Substitution notes for a nanobody against a DUF2007 domain-containing protein

The target is a DUF2007 domain-containing protein from Bacteroidota.

Target sequence: MESDWQVVYSTDKEYIAEMIKALLEDNEMDAFIMNKKDSFYVTIGDIEIYVKRDDLLKAKLLINNSGFE

Starting nanobody, numbered sequentially along the chain: EVQLVESGGGLVQPGGSLRLSCAASGFTVNNYLMSWVRQAPGKGLEWVSYILPRSDRTNYADSVKGRFTISRDNSKNTLYLQMNSLRAEDTASYYCARIPLAQEAFDVWGQGTLVTVSS

Modelled complex:
Amino acid sequence: MESDWQVVYSTDKEYIAEMIKALLEDNEMDAFIMNKKDSFYVTIGDIEIYVKRDDLLKAKLLINNSGFE
Amino acid sequence: EVQLVESGGGLVQPGGSLRLSCAASGFTVNNYLMSWVRQAPGKGLEWVSYILPRSDRTNYADSVKGRFTISRDNSKNTLYLQMNSLRAEDTASYYCARIPLAQEAFDVWGQGTLVTVSS
Repeated sequence: MESDWQVVYSTDKEYIAEMIKALLEDNEMDAFIMNKKDSFYVTIGDIEIYVKRDDLLKAKLLINNSGFE
Repeated sequence: EVQLVESGGGLVQPGGSLRLSCAASGFTVNNYLMSWVRQAPGKGLEWVSYILPRSDRTNYADSVKGRFTISRDNSKNTLYLQMNSLRAEDTASYYCARIPLAQEAFDVWGQGTLVTVSS
């Protein structure tokens, strides 16, 4: 489904989440950030970055390489 | 070996300008997310700016937005920070850093260059 969003990365650092989102967008992938720190039951405080299911593998590879090469 | 060397710091009056340089060796700057961070005396690290790999997309901390400009010269494998309209609160050691995002840490740091804004 086109609206099927998957978590590609999870971090407790806001600046990392913003950098990942910017990197994904610059590579033509839609991405959004969900900050779970405001959840009533959250004890970890994770910030999650979501991409569309079809972009998941491409996004994971890009994040793991931190760019190109 | 992978290295970053910062330069261009010094003493400047409020309202003045400085251009910091960060010469890289052992890797290609254009292929990595690069960042400037700073540390004021007795304070923690503060993120200042980043530039995306193979891109002109940049971002800045609110405290420096409109005054500082990050740039990259690929022919010299060098990162720059142009600092304008300097204020006393900009006094800090400035570091350039490479960020492998999946490690959530700066894996390569320079020794830093000290900027003192006297007022």

Every gain, loss or neutral effect reported here is a computational estimate, as are the structures themselves; none has been measured.

1. The first round makes N31->D/D107->P, one substitution in CDR1 and one in CDR3. The pair ranks worse than the starting design, which stays the running best. The nanobody is not placed on the target with confidence before or after the change, so no contact can account for the result. In chemical terms, N31->D adds a negative charge, while D107->P removes one and stiffens the loop.

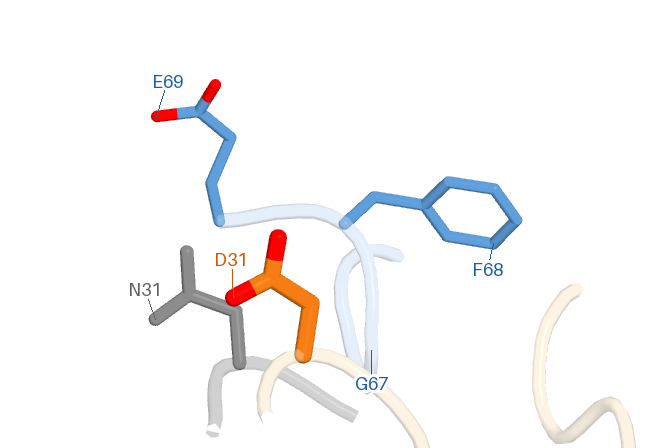
Close-up of N31->D, with the old side chain in gray, the new one in orange and target residues G67, F68 and E69 in blue. Only one of the repeated predictions is pictured each time, with dashes for its possible hydrogen bonds; the text follows the consensus of the predictions, so the two can differ.

2. Round two turns to CDR3 alone, with I99->N/E104->L. This double substitution is predicted to be damaging, and the starting design remains the running best. I99->N swaps a greasy side chain for a polar one, and E104->L does the reverse. With no reliable placement for either version, the structures cannot say which change matters.

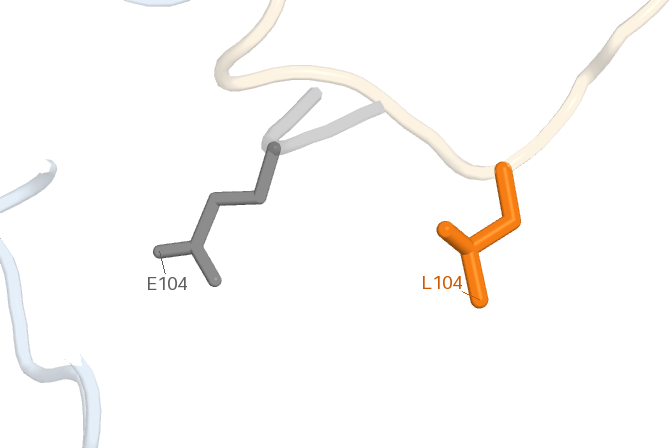
Close-up of E104->L, with the old binder laid onto the new pose and no target residue close enough to be drawn.

3. Round three tests I99->V/Q103->L, again in CDR3. The pair is predicted to be tolerated: it ranks level with the starting design, which is kept. Valine preserves the hydrophobic character of I99 in a smaller side chain, while Q103->L exchanges a polar group for a hydrophobic one. The binding position is still uncertain, so the neutral result has no structural explanation.

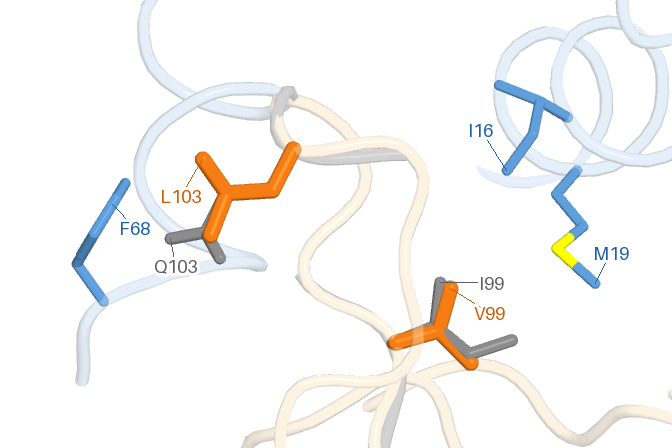
Close-up of I99->V/Q103->L, with target residues I16, M19 and F68.

4. Round four combines Y32->R in CDR1 with P100->N in CDR3. The combination is predicted to be advantageous and becomes the new running best, so both substitutions are carried forward. The nanobody now has a confident placement, yet the new side chains do little there themselves: R32 has no lasting contact with the target, and N100 only grazes the target's S66. The direct contacts therefore do not explain the gain, and the two substitutions cannot be separated.

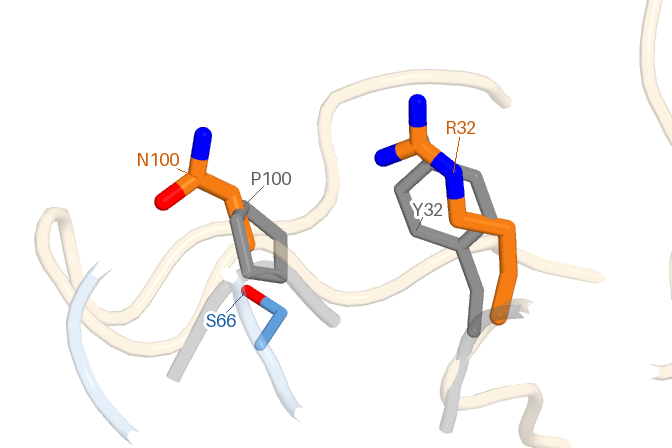
Close-up of Y32->R/P100->N, with target residue S66.

5. Round five makes R57->F/L101->K, in CDR2 and CDR3. It is expected to be a much weaker binder, and the running best is unchanged. Before the change, R57 forms a salt bridge with the target's E25, hydrogen-bonds to the backbone of A22 and rests against A22. L101 sits among I16, M19, I20 and S66, and its own backbone hydrogen-bonds to Y9 and S66. Afterwards the confident placement is gone. A likely reason is that the pair removes a positive charge beside an acid and puts another among hydrophobic residues, though the two effects are not separated.

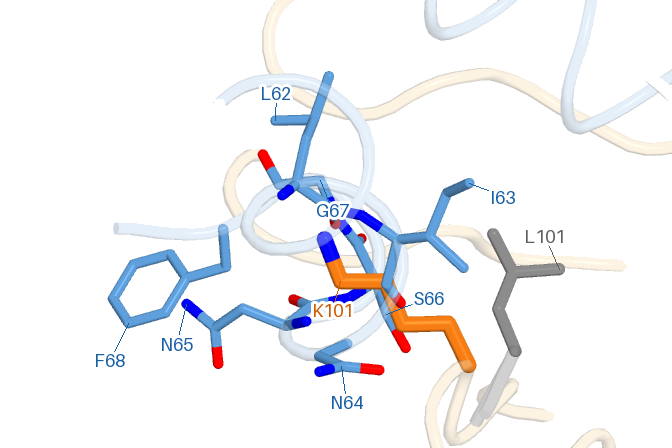
Close-up of L101->K, with the variant laid onto the earlier design's pose and target residues L62, I63, N64, N65, S66, G67 and F68.

6. Round six makes Y50->R/L101->F, once more pairing CDR2 with CDR3. It ranks far worse, and the running best stands. Y50 had been lying against the target's M19, and L101 had the same hydrophobic and backbone contacts as in the previous round. Neither replacement is placed with confidence. Arginine may suit the neighborhood of M19 poorly because it is charged, while phenylalanine keeps the hydrophobicity of L101 but is bulkier; the round does not show which change costs more.

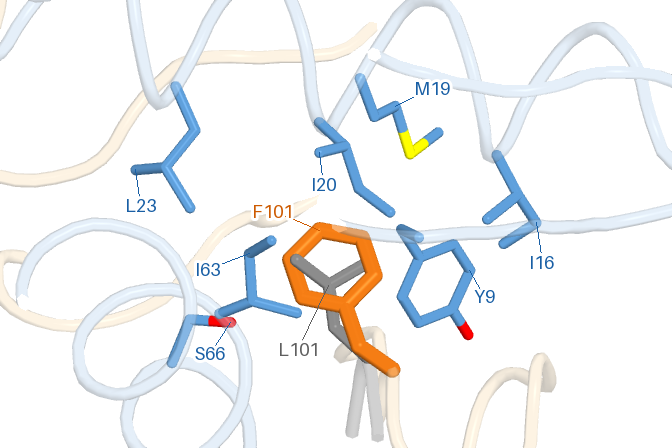
Close-up of L101->F, with target residues Y9, I16, M19, I20, L23, I63 and S66.

7. Round seven is a single CDR3 substitution, A102->H. It is predicted to bind more tightly than the running best and replaces it. Position 102 itself has the same light contacts before and after, with the target's Y9, I63, N64 and S66. The clearer differences lie in CDR1: the backbones of N31 and L33 now hydrogen-bond to those of F68 and S66, and R32 reaches the backbone of N65. Against this, W47 loses Y15, R54 loses the backbone of G67, and L101 loses I16. The gain may come from the new CDR1 bonds, but how histidine would bring them about is not clear.

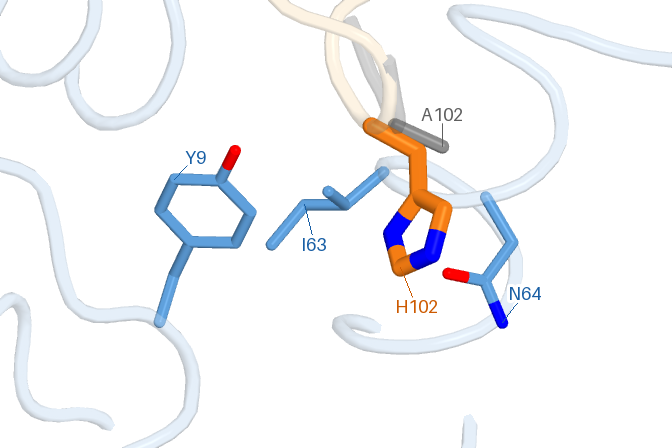
Close-up of A102->H, with target residues Y9, I63 and N64.

8. Round eight joins N31->R in CDR1 to I99->H in CDR3. The pair is predicted to be advantageous, and both substitutions enter the new running best. N31 had contacted F68, partly through a backbone hydrogen bond; R31 instead hydrogen-bonds to the backbone of the target's E69. H99 rests against M19, just as I99 did. Elsewhere R57 gains a salt bridge with D26, while R32 loses its bond to N65. A positive side chain near acidic E69 is a plausible source of the gain, but H99 arrives at the same time and may contribute.

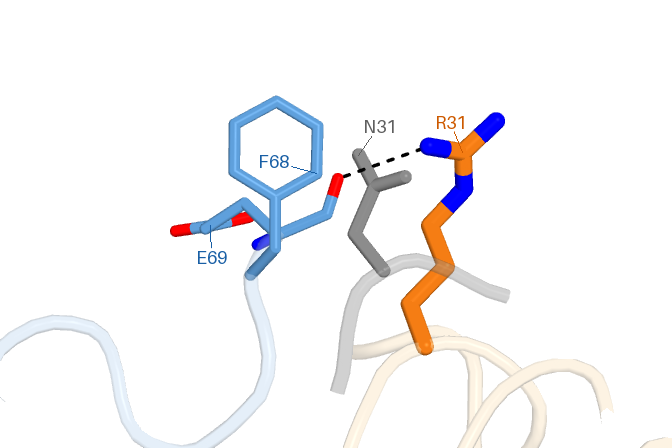
Close-up of N31->R, with target residues F68 and E69.

9. Round nine makes R57->E/L101->V, in CDR2 and CDR3. This substitution pair is predicted to be severely damaging, and the running best does not change. R57 had been bridging to both E25 and D26 of the target while touching A22; L101 had been resting against I20, I63 and S66, with backbone hydrogen bonds to Y9 and S66. No reliable placement survives. Glutamate would set a negative charge facing two others, which probably hurts, while valine offers less hydrophobic surface than leucine. The shares of the two remain unknown.

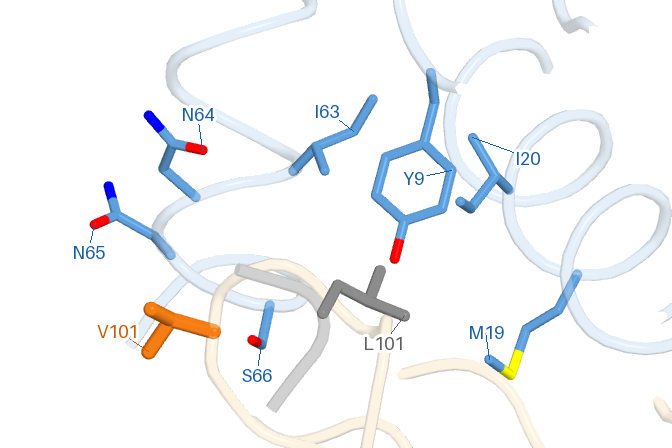
Close-up of L101->V, with the variant laid onto the earlier design's pose and target residues Y9, M19, I20, I63, N64, N65 and S66.

10. Round ten changes two neighbors in CDR3, L101->Q/H102->L. It is expected to reduce affinity greatly, and the running best is kept. Q101 now lies against the target's N64, having given up I20, I63 and S66 along with both backbone hydrogen bonds. H102 had hydrogen-bonded to N64; L102 instead bonds to Y9 through its backbone. New contacts from Y50 to the backbone of M19 and from L52 to L23 do not offset the drop. Placing polar glutamine where leucine met hydrophobic residues is a probable cause, although H102->L may add to it.

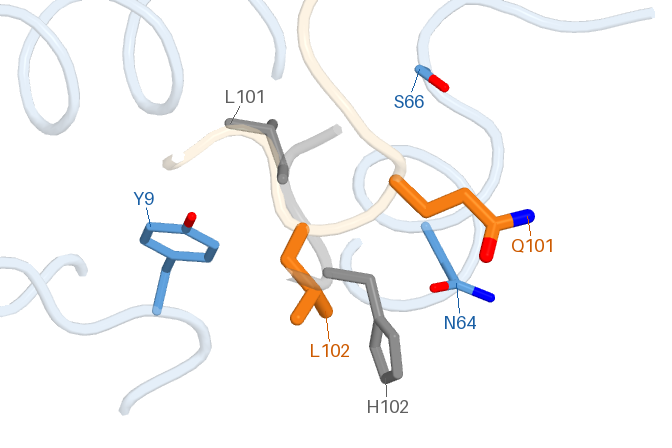
Close-up of L101->Q/H102->L, with the old binder laid onto the new pose and target residues Y9, N64 and S66.

11. Round eleven tests H99->V by itself, in CDR3. The variant ranks far worse, so H99 stays in the running best. H99 rests against the target's M19, whereas V99 makes only slight contact with M19 and S66. R57 also loses its salt bridge with D26 and its bond to the backbone of A22, while W47 and L52 pick up some contacts. Valine is smaller than histidine and may simply fill less of the space beside M19. The same valine was neutral in round three, where it replaced isoleucine alongside Q103->L in a design without a confident placement, so the effect seems to depend on context.

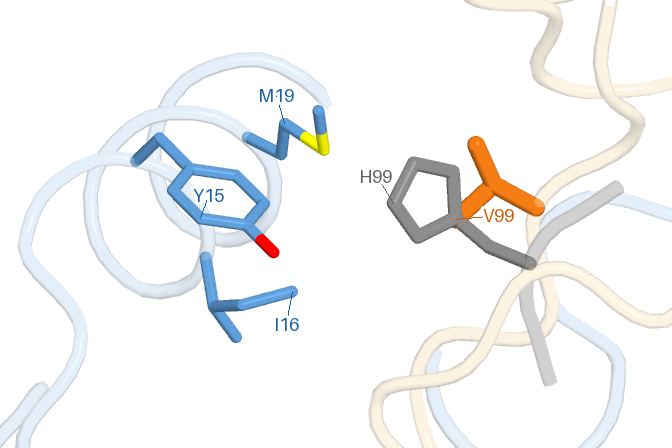
Close-up of H99->V, with target residues Y15, I16 and M19.

12. Round twelve makes H102->V, also alone and in CDR3. It is predicted to be tolerated, ranking level with the running best, which is retained with H102. The histidine's hydrogen bond to the target's N64 disappears, but V102 still lies against N64. L33 loses its contact with S66. One hydrogen bond to N64 therefore appears dispensable in the prediction, provided some contact remains there.

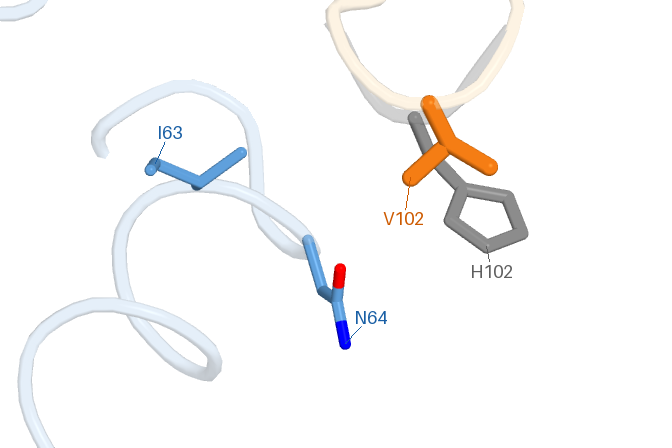
Close-up of H102->V, with target residues I63 and N64.

13. Round thirteen makes two CDR2 substitutions, S55->F/T58->S. Together they rank better than the running best and are both carried forward. S55 had hydrogen-bonded to the target's D26; F55 lies against that residue instead. Position 58 has no lasting contact either way. In CDR1, R31 regains a backbone hydrogen bond with F68, and R32 reaches the backbones of N65 and S66. R57 loses its bond to A22, L101 its side-chain contact with S66, and E104 its bond to T11. The larger phenylalanine may cover more of the target, but the round does not isolate it from T58->S.

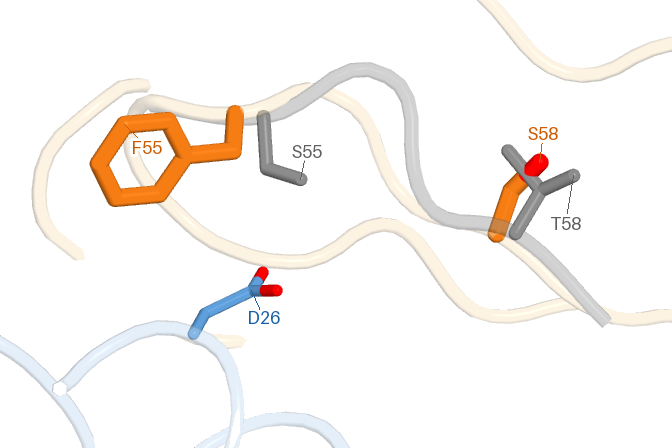
Close-up of S55->F/T58->S, with target residue D26.

14. Round fourteen makes R31->E/L101->I, in CDR1 and CDR3. The pair is expected to be a far weaker binder, leaving the running best in place. R31 had contacted F68 and hydrogen-bonded to the backbone of E69; E31 keeps no lasting contact. I101 still rests against Y9, I20 and I63, but its backbone bond to S66 is lost, as are the bonds from R32 to N65 and S66. A negative side chain near the target's E69 probably contributes through repulsion, though the loss at position 101 may matter as much.

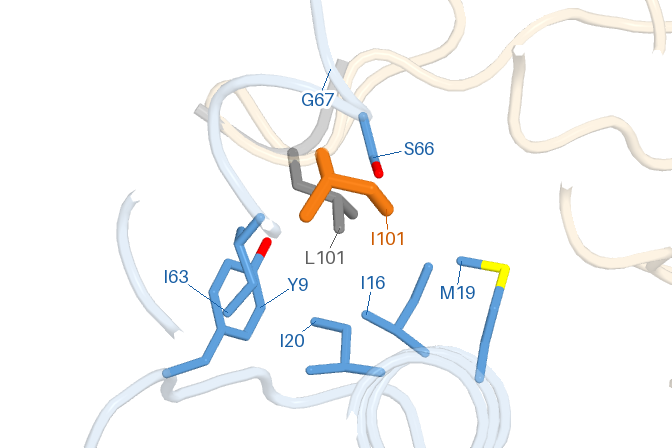
Close-up of L101->I, with target residues Y9, I16, M19, I20, I63, S66 and G67.

15. Round fifteen tests L101->Y alone, in CDR3. It is predicted to bind much more weakly, and L101 stays in the running best. The leucine's contacts with Y9, I20 and I63, and its backbone bonds to Y9 and S66, have no counterpart, because the tyrosine variant lacks a confident placement. Tyrosine is larger and carries a polar group, so it may not fit the space that leucine fills. Here the drop belongs to position 101 by itself.

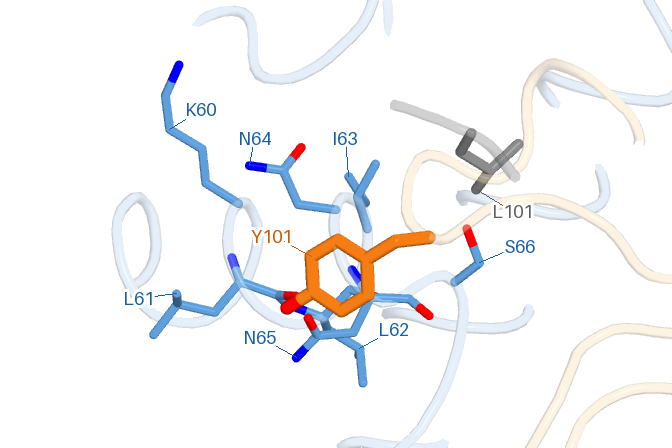
Close-up of L101->Y, with the variant laid onto the earlier design's pose and target residues K60, L61, L62, I63, N64, N65 and S66.

16. Round sixteen makes L52->V/F55->R, both in CDR2. The result is neutral, and the running best keeps L52 and F55. V52 holds the same contacts with the target's A22 and L23, and R55 still lies against D26. L101 also regains I16, while R57 comes near K21, which is also positive. Valine stays hydrophobic, and arginine's positive charge is compatible with acidic D26, which fits the absence of any clear change.

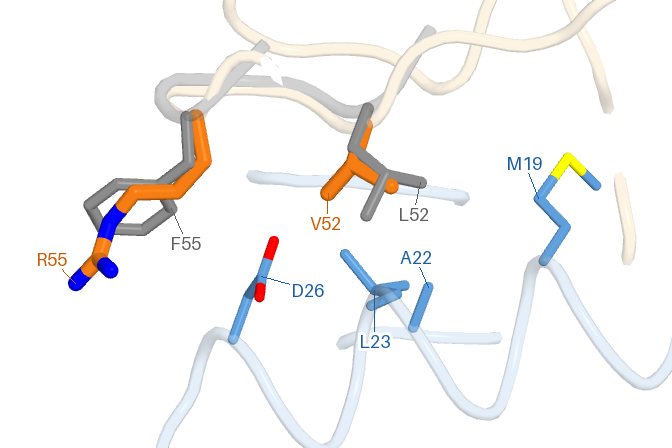
Close-up of L52->V/F55->R, with target residues M19, A22, L23 and D26.

17. Round seventeen makes N30->G in CDR1 with F106->Y in CDR3. The pair ranks about the same as the running best, which is unchanged. Position 30 has no lasting target contact before or after. F106 makes only marginal contact with the target's Y15, whereas Y106 hydrogen-bonds to it. That added bond brings no predicted advantage in this pairing.

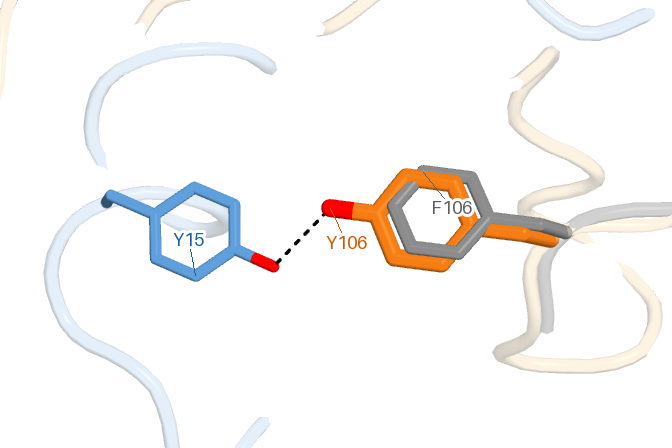
Close-up of F106->Y, with target residue Y15.

18. Round eighteen repeats F106->Y without the CDR1 change. It, too, is predicted to be tolerated without benefit, and F106 is kept. The new hydrogen bond to the target's Y15 forms again, and R31 now also rests against E69. Tyrosine's added polar group can evidently be accommodated, but the contacts do not show why the extra bond fails to help.

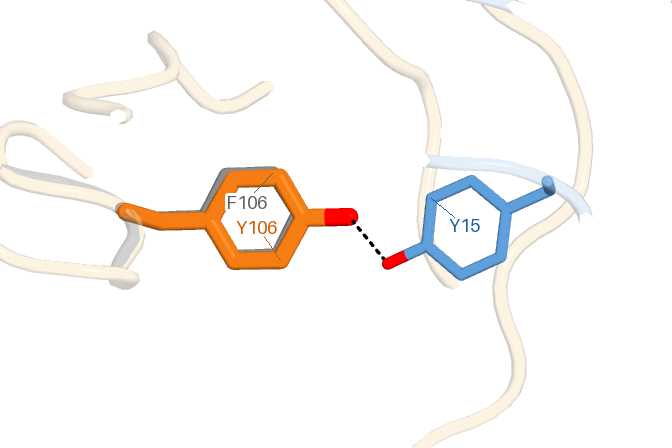
Close-up of F106->Y, with target residue Y15.

19. Round nineteen makes L52->I/R54->V, both in CDR2. It ranks level with the running best, and neither substitution is carried forward. I52 keeps A22 and L23 of the target and adds M19; V54 still lies against F68. R32 gains a salt bridge with E69, while R31 loses its bond to that residue's backbone. The hydrophobic contacts at both positions survive, which may be why little changes.

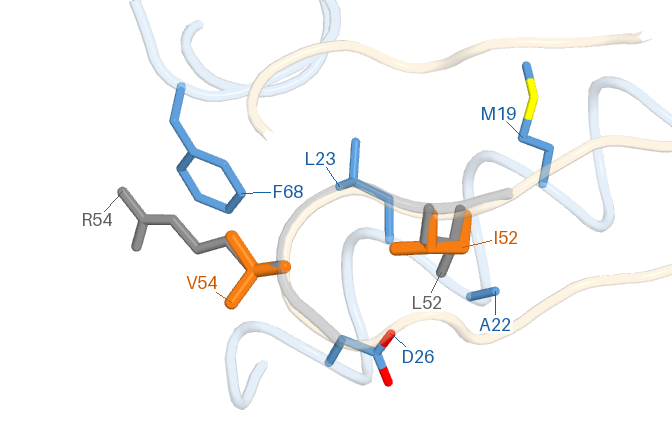
Close-up of L52->I/R54->V, with target residues M19, A22, L23, D26 and F68.

The overall best is the design from round thirteen, which ranks far better than the start and has a confident predicted interface. It carries N31->R, Y32->R, S55->F, T58->S, I99->H, P100->N and A102->H.

Final nanobody sequence: EVQLVESGGGLVQPGGSLRLSCAASGFTVNRRLMSWVRQAPGKGLEWVSYILPRFDRSNYADSVKGRFTISRDNSKNTLYLQMNSLRAEDTASYYCARHNLHQEAFDVWGQGTLVTVSS

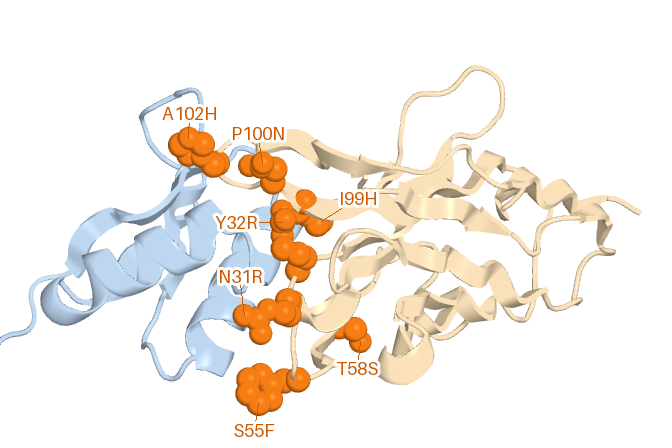
The whole final complex, with the target in pale blue, the binder in pale orange and the side chains that differ from the start as orange spheres.

What this target wants from a binder, as far as the predictions favor it, is a hydrophobic center flanked by positive charge. The center is L101, which meets the target's Y9, I20 and I63 and uses its backbone to bond to Y9 and S66. Every replacement tried there (K, F, V, Q, I and Y) ranks far worse, but only tyrosine was tested alone. The safest reading is to keep leucine and avoid charged, polar, bulkier or even closely related side chains.

Around it, the target presents acids: E18, E25, D26 and E69. R57 bridges to E25 and D26, and both its loss to phenylalanine and its reversal to glutamate coincide with large drops, though always alongside a change at L101. Arginine at position 31 suits the E69 end. Acidic side chains there accompany worse rankings, again only in pairs. R32 bonds to the backbones of N65 and S66, but its benefit was never separated from that of P100->N.

Next to M19, histidine at position 99 is strongly favored over valine in the improved design. Y50 also touches M19 and bonds to E18, and its only replacement, arginine, was tested together with L101->F. At position 102, histidine improves on alanine, yet valine does as well as histidine, so a hydrogen bond to N64 is not essential.

Other positions are more forgiving. Position 52 accepts leucine, valine or isoleucine against A22 and L23; position 55 accepts phenylalanine or arginine beside D26; position 54 accepts arginine or valine against F68. These CDR2 alternatives were tested in pairs. Position 106 accepts phenylalanine or tyrosine, and the latter was confirmed alone. The predictions thus favor protecting L101, H99 and the positive charges first, and using the tolerant positions for variation.